# Tuning a nanobody against a carrier domain-containing protein

The target is a carrier domain-containing protein.

Target sequence: MASDRDELINQLTEFIQERLLAEPDAQGIAPDTPLLEWGILTSINTAQLLTFIRDELGTNIPPTELTGTNFQNLDSITDLLLSLRTPAH

Starting nanobody, numbered sequentially along its chain: QLQLVESGGGLVQAGGSMRLSCAASGTIGDYQVGWHRQAPGKQRELVAKILIPFIDYDDSVKGRFTISRDNTKNTVYLQMNSLKVEDTAVYYCAARLPRFGGEEYWGQGTQVTVSS

Computed backbone of the complex, before any changes:
């Protein structure tokens, strides 16, 4: 079965490729693709990503965690989300 | 070409406060803007950077320095509180367009001297 981390990466990848980039022929992004350095995440589509994370993935990111380090690629975003999730009981 | 001009530096007592300004000659909306500093005999180091909504600080200034941006003036600020002698350096503003092969621009720097 896919891990929780793998599932998050897949959901984020799908969202970015299909809803933010909106290119039917867009090149795929990898977990280490530099989202900020290559301009894939901009201020406008970052707001859409944060809304997706809150509403569909159930995670609120504190403003203090909105750093370039945390959002540089899918690996770092996924690590942040895992660290913020409330443990299941 | 984007031109950057720093201002606000000078002499300040330890424990004091100072605000640096980086004025840009054009829009900086999509740019990552950062403050760097270079103390005598040391390599230039990043102090803080902003690419809205993202803000990053070097650990040595976290909690004491605050970077902010006024888009209506194309200006980025660095508010420096609780200044230490170790903060003495030339402070440089830099702007980089965050894309592959994006251009990078630097100001000429402003001196900050913190006396004990």
């Amino acid at each position: 079965m896919a891990s929780d981390r793998d599932e998050l990466i897949n959901q984020l990848t799908e969202f970015i490729q299909e809803r933010l980039l909106a290119e039917p022929d867009a090149q795929g992004i990898a977990p280490d693709t530099p989202l900020l350095e290559w301009g894939i995440l901009t201020s406008i589509n970052t707001a859409q990503l944060l809304t997706f994370i809150r509403d569909e993935l159930g995670t609120n990111i504190p403003p203090t965690e909105l750093t370039g380090t945390n959002f540089q690629n899918l690996d770092s975003i996924t690590d942040l989300l895992l660290s913020l999730r409330t443990p299941a009981h | 070409q984007l031109q950057l001009v720093e201002s606000g530096g000078g002499l300040v007592q330890a424990g004091g406060s100072m605000r640096l300004s980086c004025a840009a000659s054009g829009t900086i909306g999509d740019y990552q803007v950062g403050w760097h500093r270079q103390a005598p005999g040391k390599q230039r180091e990043l102090v803080a950077k902003i690419l809205i909504p993202f803000i990053d600080y070097d650990d040595s200034v976290k909690g004491r320095f605050t970077i902010s941006r006024d888009n209506t003036k194309n200006t980025v600020y660095l508010q420096m509180n609780s200044l230490k002698v170790e903060d003495t350096a030339v402070y440089y503003c830099a702007a980089r367009l965050p894309r592959f092969g994006g251009e990078e621009y630097w100001g000429q720097g402003t001196q900050v001297t913190v006396s004990s």

All structures and binding effects described here are computed predictions; none is measured.

## The CDR2 and CDR3 contacts

Problem: Is the binder mutant D56E something I'd regret ordering?

Solution: Probably; predicted binding gets far worse. In CDR2, D56 rests against target T67 and G68, hydrogen-bonding to the backbone of G68 and T69 and to the T69 side chain. With glutamate, the binder cannot be placed reliably. The charge is the same, so the extra carbon probably pushes the carboxylate past its partners.

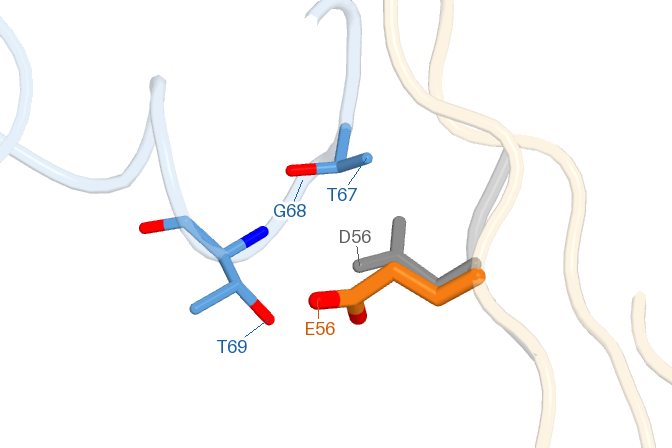
D56E laid onto the earlier design's pose, with the old side chain gray, the new one orange, and target T67, G68 and T69 blue. The close-ups each come from a single predicted structure, whose polar contacts are dashed; only those that persist from model to model count as bonds in the text.

Problem: For binding to the target, is R96K an upgrade or a downgrade?

Solution: Neither; a predicted sideways move. In CDR3, R96 only grazes target E37, and lysine makes no lasting contact, so there seems little to lose. The starting design remains the running best.

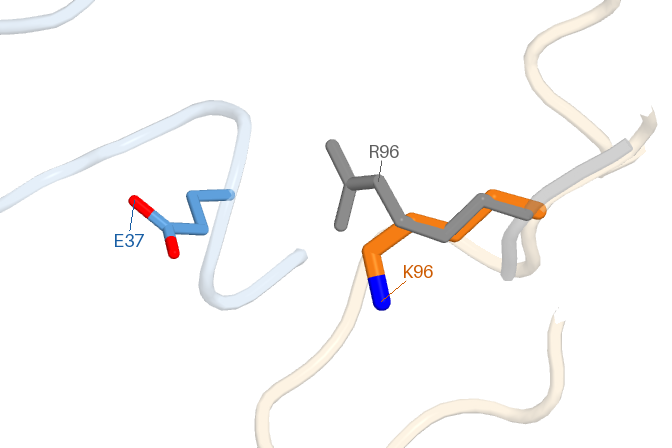
R96K with target E37.

Problem: How does F54W rate for affinity: positive, negative or null?

Solution: Strongly negative, by prediction. F54 in CDR2 nestles among target L36, T46, L66, T67, G68 and F71, whereas the tryptophan mutant finds no dependable pose. This largely hydrophobic pocket may be too small for a double ring.

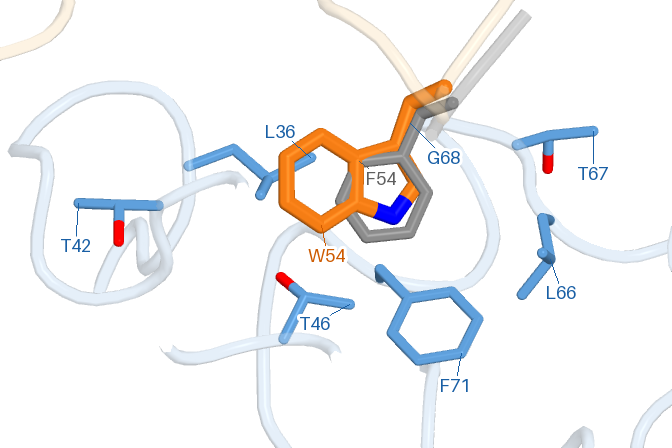
F54W with target L36, T42, T46, L66, T67, G68 and F71.

Problem: Would I regret ordering F100M?

Solution: Not really; predicted binding is about the same, and the swap is not kept. At this CDR3 position, phenylalanine and methionine both lie against target W38, suggesting that a nonpolar partner need not be aromatic.

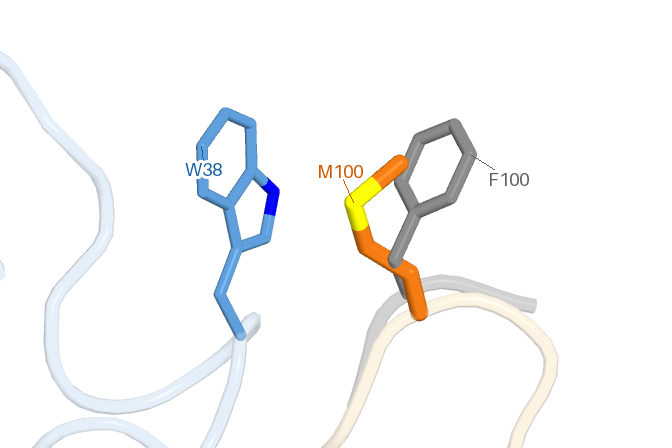
F100M with target W38.

Problem: Is D56N an upgrade or a downgrade?

Solution: A large predicted downgrade. Aspartate's hydrogen bonds to target G68 and T69 give way to an uncertain pose. Asparagine is nearly the same size, but it is neutral and replaces an acceptor oxygen with a donor group, likely a poor match for backbone NH groups.

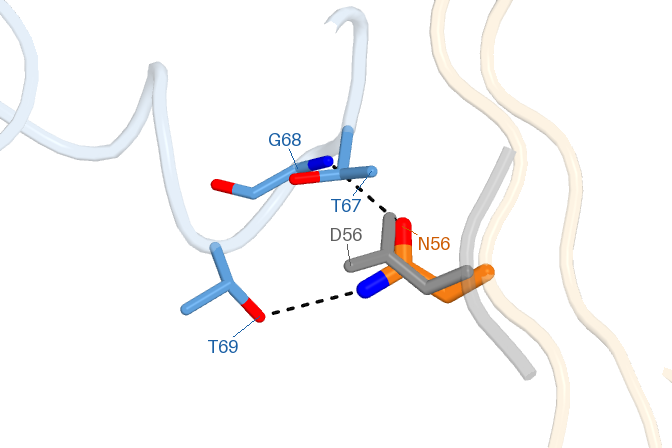
D56N with target T67, G68 and T69.

Problem: Is F100P positive, negative or null for affinity?

Solution: Positive, as modelled, and this mutant becomes the running best. Proline sits against target W38 just as phenylalanine does, so the contacts do not explain the gain. Its restricted backbone may help hold CDR3 in a suitable shape.

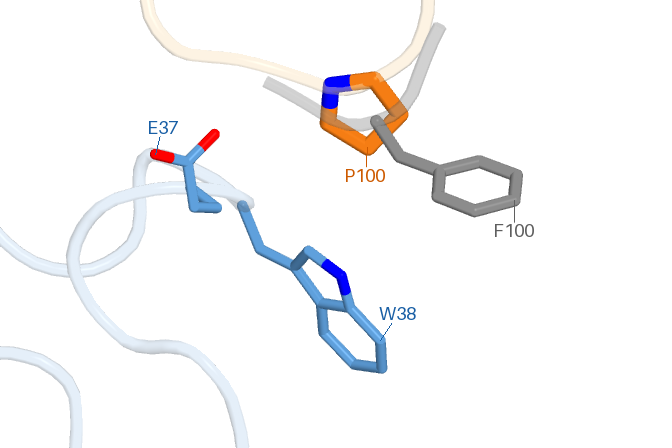
F100P with target E37 and W38.

Problem: With P100 in the binder, would I regret ordering R96K?

Solution: Not really; expected binding hardly changes. Binder R96 now forms a salt bridge with target E37, while lysine holds no stable contact. The bridge apparently adds little, as is common where water competes for surface charges. Arginine stays.

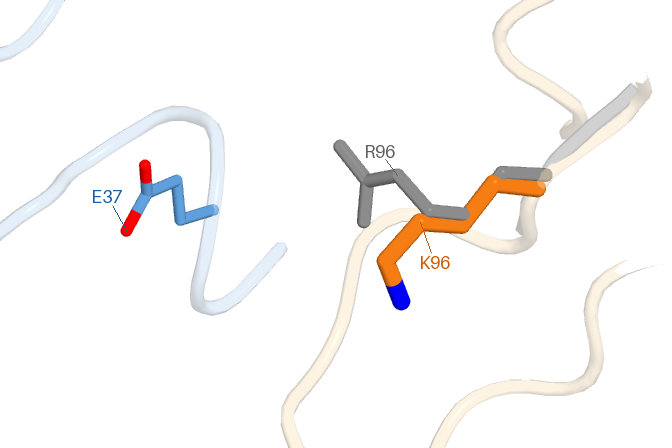
R96K with target E37.

## Along CDR2

Problem: Is the I55N mutant an upgrade or a downgrade?

Solution: A steep downgrade in predicted binding. Both residues make the same backbone-to-backbone hydrogen bond with target L66, so the contacts leave the loss unexplained. Isoleucine, branched near the backbone, favors an extended conformation and may support this stretch better than asparagine.

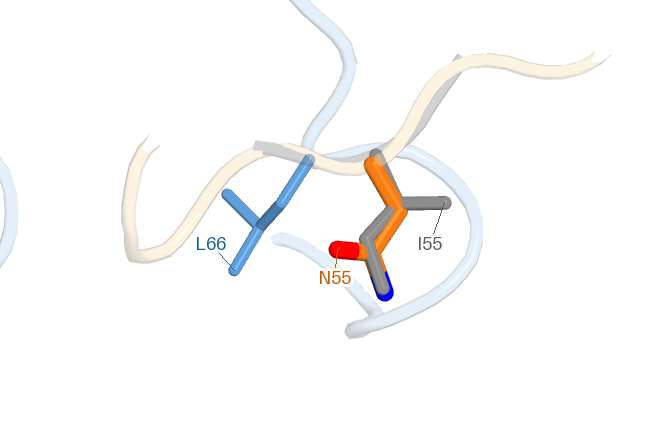
I55N with target L66.

Problem: How would you rate F54T: positive, negative or null?

Solution: Negative, with a large predicted loss. Phenylalanine reaches target L36, L66, F71 and their neighbors, but the threonine mutant has no trustworthy placement. A short, polar side chain probably leaves much of that pocket empty.

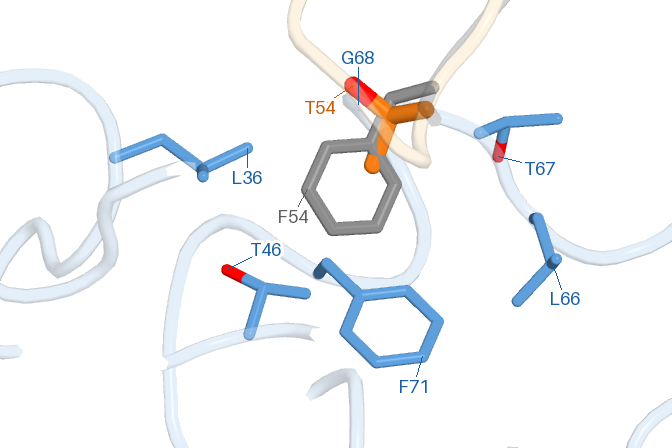
F54T with target L36, T46, L66, T67, G68 and F71.

Problem: Is D56S an order I'd regret?

Solution: Probably; computed binding is much worse. Where aspartate engages target T67, G68 and T69, serine leaves the whole pose in doubt. Together with the glutamate and asparagine results, this suggests that the site needs both the negative charge and the exact reach of aspartate.

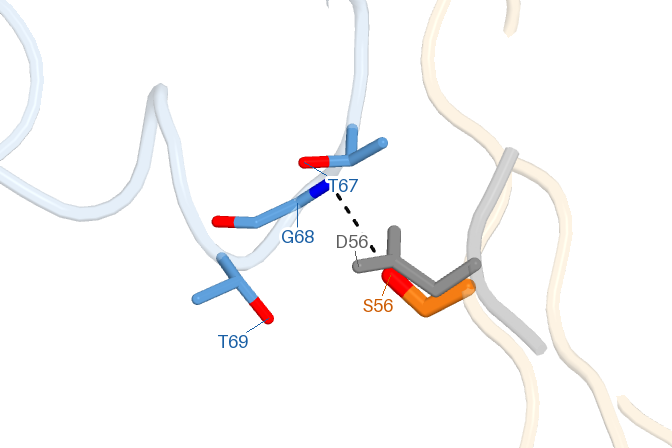
D56S with target T67, G68 and T69.

Problem: For binding, is I52S an upgrade or a downgrade?

Solution: A predicted upgrade, and it joins F100P in the running best. Isoleucine and serine each only brush target S43, and binder F54 loses its contact with target G68. Neither observation accounts for the gain. Perhaps a small polar residue suits the loop better at this edge of the interface.

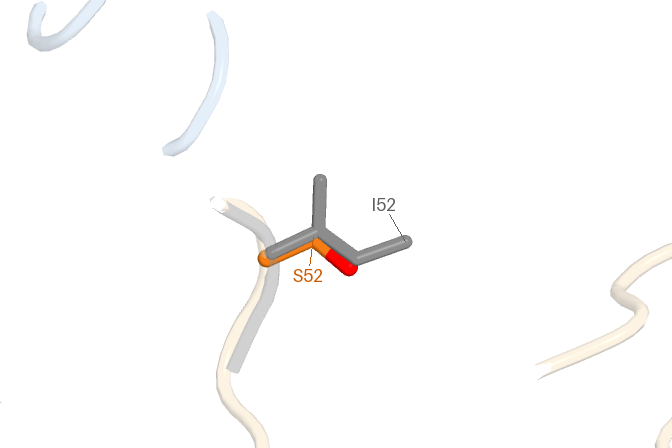
I52S, with no target residue close enough to be drawn.

Problem: Does P53I rate as positive, negative or null?

Solution: Most likely null, according to the prediction. Proline leans on target T46, and isoleucine reaches target L66 as well. Touching more of the target does not necessarily improve a design, and the binder keeps P53.

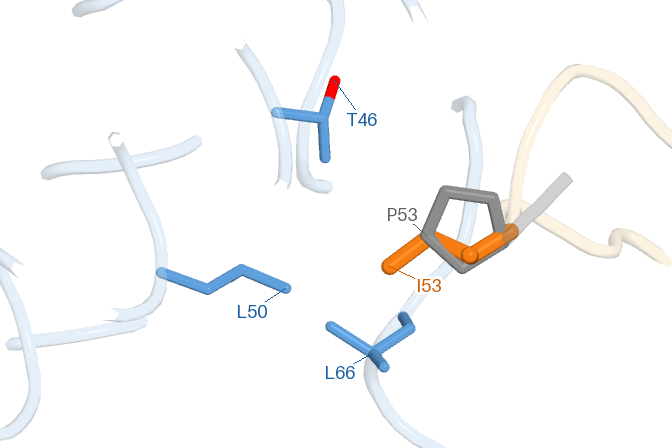
P53I with target T46, L50 and L66.

Problem: Would I regret ordering I55N/D56H?

Solution: Probably; predicted binding falls sharply. The original pair hydrogen-bonds to target L66, G68 and T69, while the mutant cannot be positioned with confidence. I55N is already damaging alone in an earlier background, and histidine lacks aspartate's charge and shape, so both swaps may contribute.

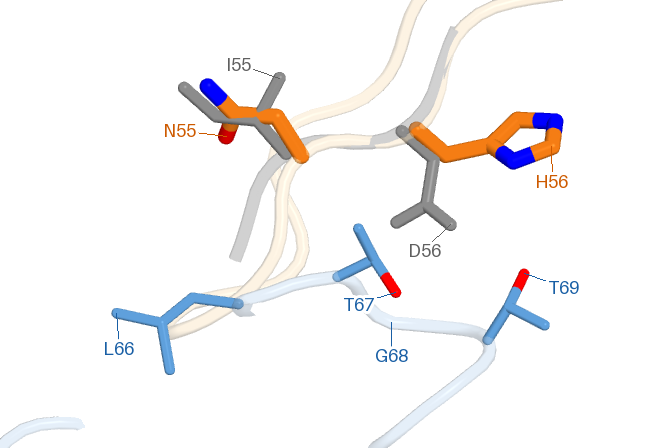
I55N/D56H laid onto the earlier design's pose, with target L66, T67, G68 and T69.

## CDR3 beside target E37

Problem: Is R96N an upgrade or a downgrade?

Solution: Neither; modelled binding stays about level. The short, neutral asparagine gives up the salt bridge to target E37 and finds no consistent replacement. Positive charge therefore looks dispensable here.

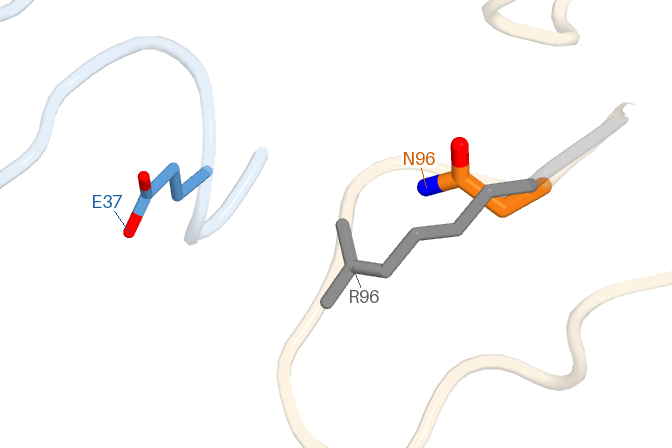
R96N with target E37.

Problem: Is R96H positive, negative or null for affinity?

Solution: Null is the prediction. Histidine also loses the bridge to target E37 without settling against anything else, which again points to a tolerant position. The running best retains R96.

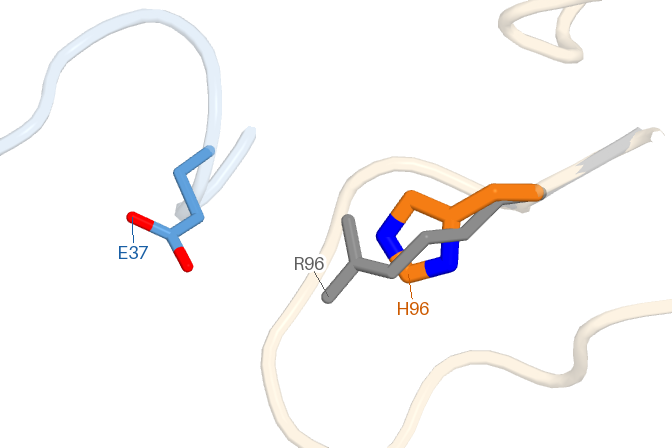
R96H with target E37.

## The pocket and the CDR3 loop

Problem: Is F54Y/P98V something I'd regret ordering?

Solution: No, it improves predicted binding, and both swaps enter the running best. Tyrosine keeps phenylalanine's contacts with target L36, T46, L66, T67 and F71 and adds a hydrogen bond to T46. Valine trades proline's backbone hydrogen bond with target G39 for packing against that residue. Elsewhere, binder P53 now meets target S43, and binder R96 settles against target E37. A single ring with a hydroxyl plausibly suits a hydrophobic pocket bordered by threonine, but neither swap is tested alone, so neither can take the credit.

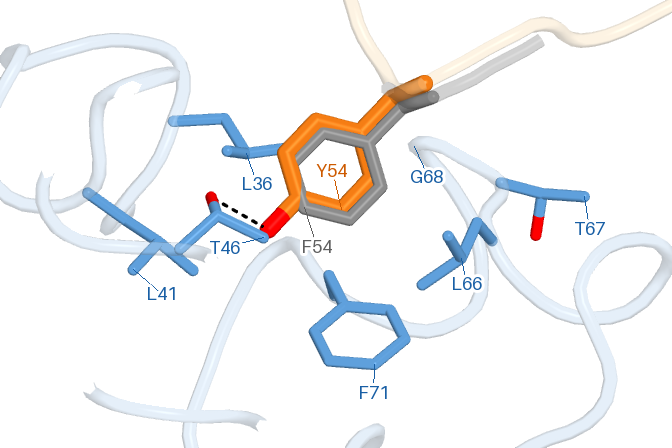
F54Y with target L36, L41, T46, L66, T67, G68 and F71.

Problem: Is Y54R/R99T an upgrade or a downgrade?

Solution: A large predicted downgrade, and neither swap is kept. In the running best, Y54 fills the pocket and R99 shares a backbone hydrogen bond with target E37; the mutant has no convincing pose. Putting a charge among hydrophobic residues is a likely cause, though threonine could also disturb CDR3.

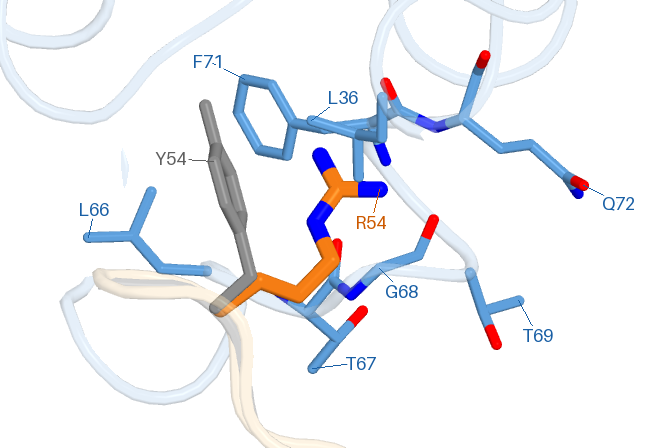
Y54R laid onto the earlier design's pose, with target L36, L66, T67, G68, T69, F71 and Q72.

## The whole interface

The best design overall is I52S/F54Y/P98V/F100P, predicted to bind far better than the start, with a confidently modelled interface.

Its sequence: QLQLVESGGGLVQAGGSMRLSCAASGTIGDYQVGWHRQAPGKQRELVAKILSPYIDYDDSVKGRFTISRDNTKNTVYLQMNSLKVEDTAVYYCAARLVRPGGEEYWGQGTQVTVSS

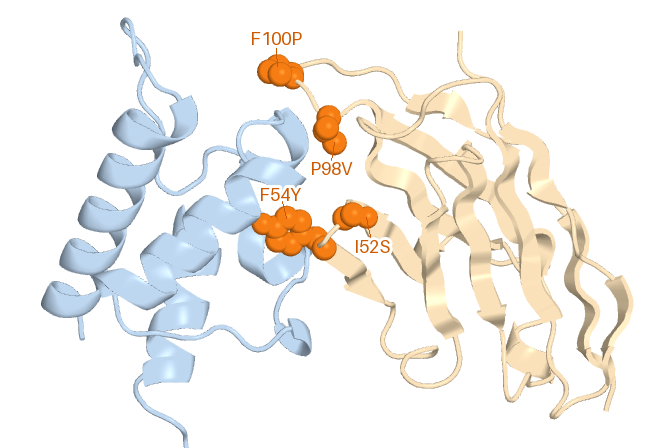
The final complex, with the target pale blue, the binder pale orange, and side chains that differ from the start as orange spheres.

The predictions favor a binder anchored by CDR2. Binder position 54 calls for a single aromatic ring in the pocket around target L36, T46, L66 and F71, with tyrosine also able to hydrogen-bond to T46. Position 56 calls for aspartate, facing target G68 and T69. Between them, isoleucine is favored at 55, where the backbone pairs with target L66. Nearby, serine is preferred to isoleucine at binder position 52, while 53 accepts proline or isoleucine.

CDR3 appears more forgiving. Proline is the best residue tried at 100, against target W38, and valine at 98 is supported only alongside binder Y54. Position 96 tolerates losing its salt bridge. Binder R99 contacts the target through its backbone, and its side-chain preference remains unresolved.

The binder choices that the predictions warn against cluster in CDR2: an oversized, small polar or probably charged residue at 54, asparagine at 55, and replacing aspartate at 56, even with a close chemical relative.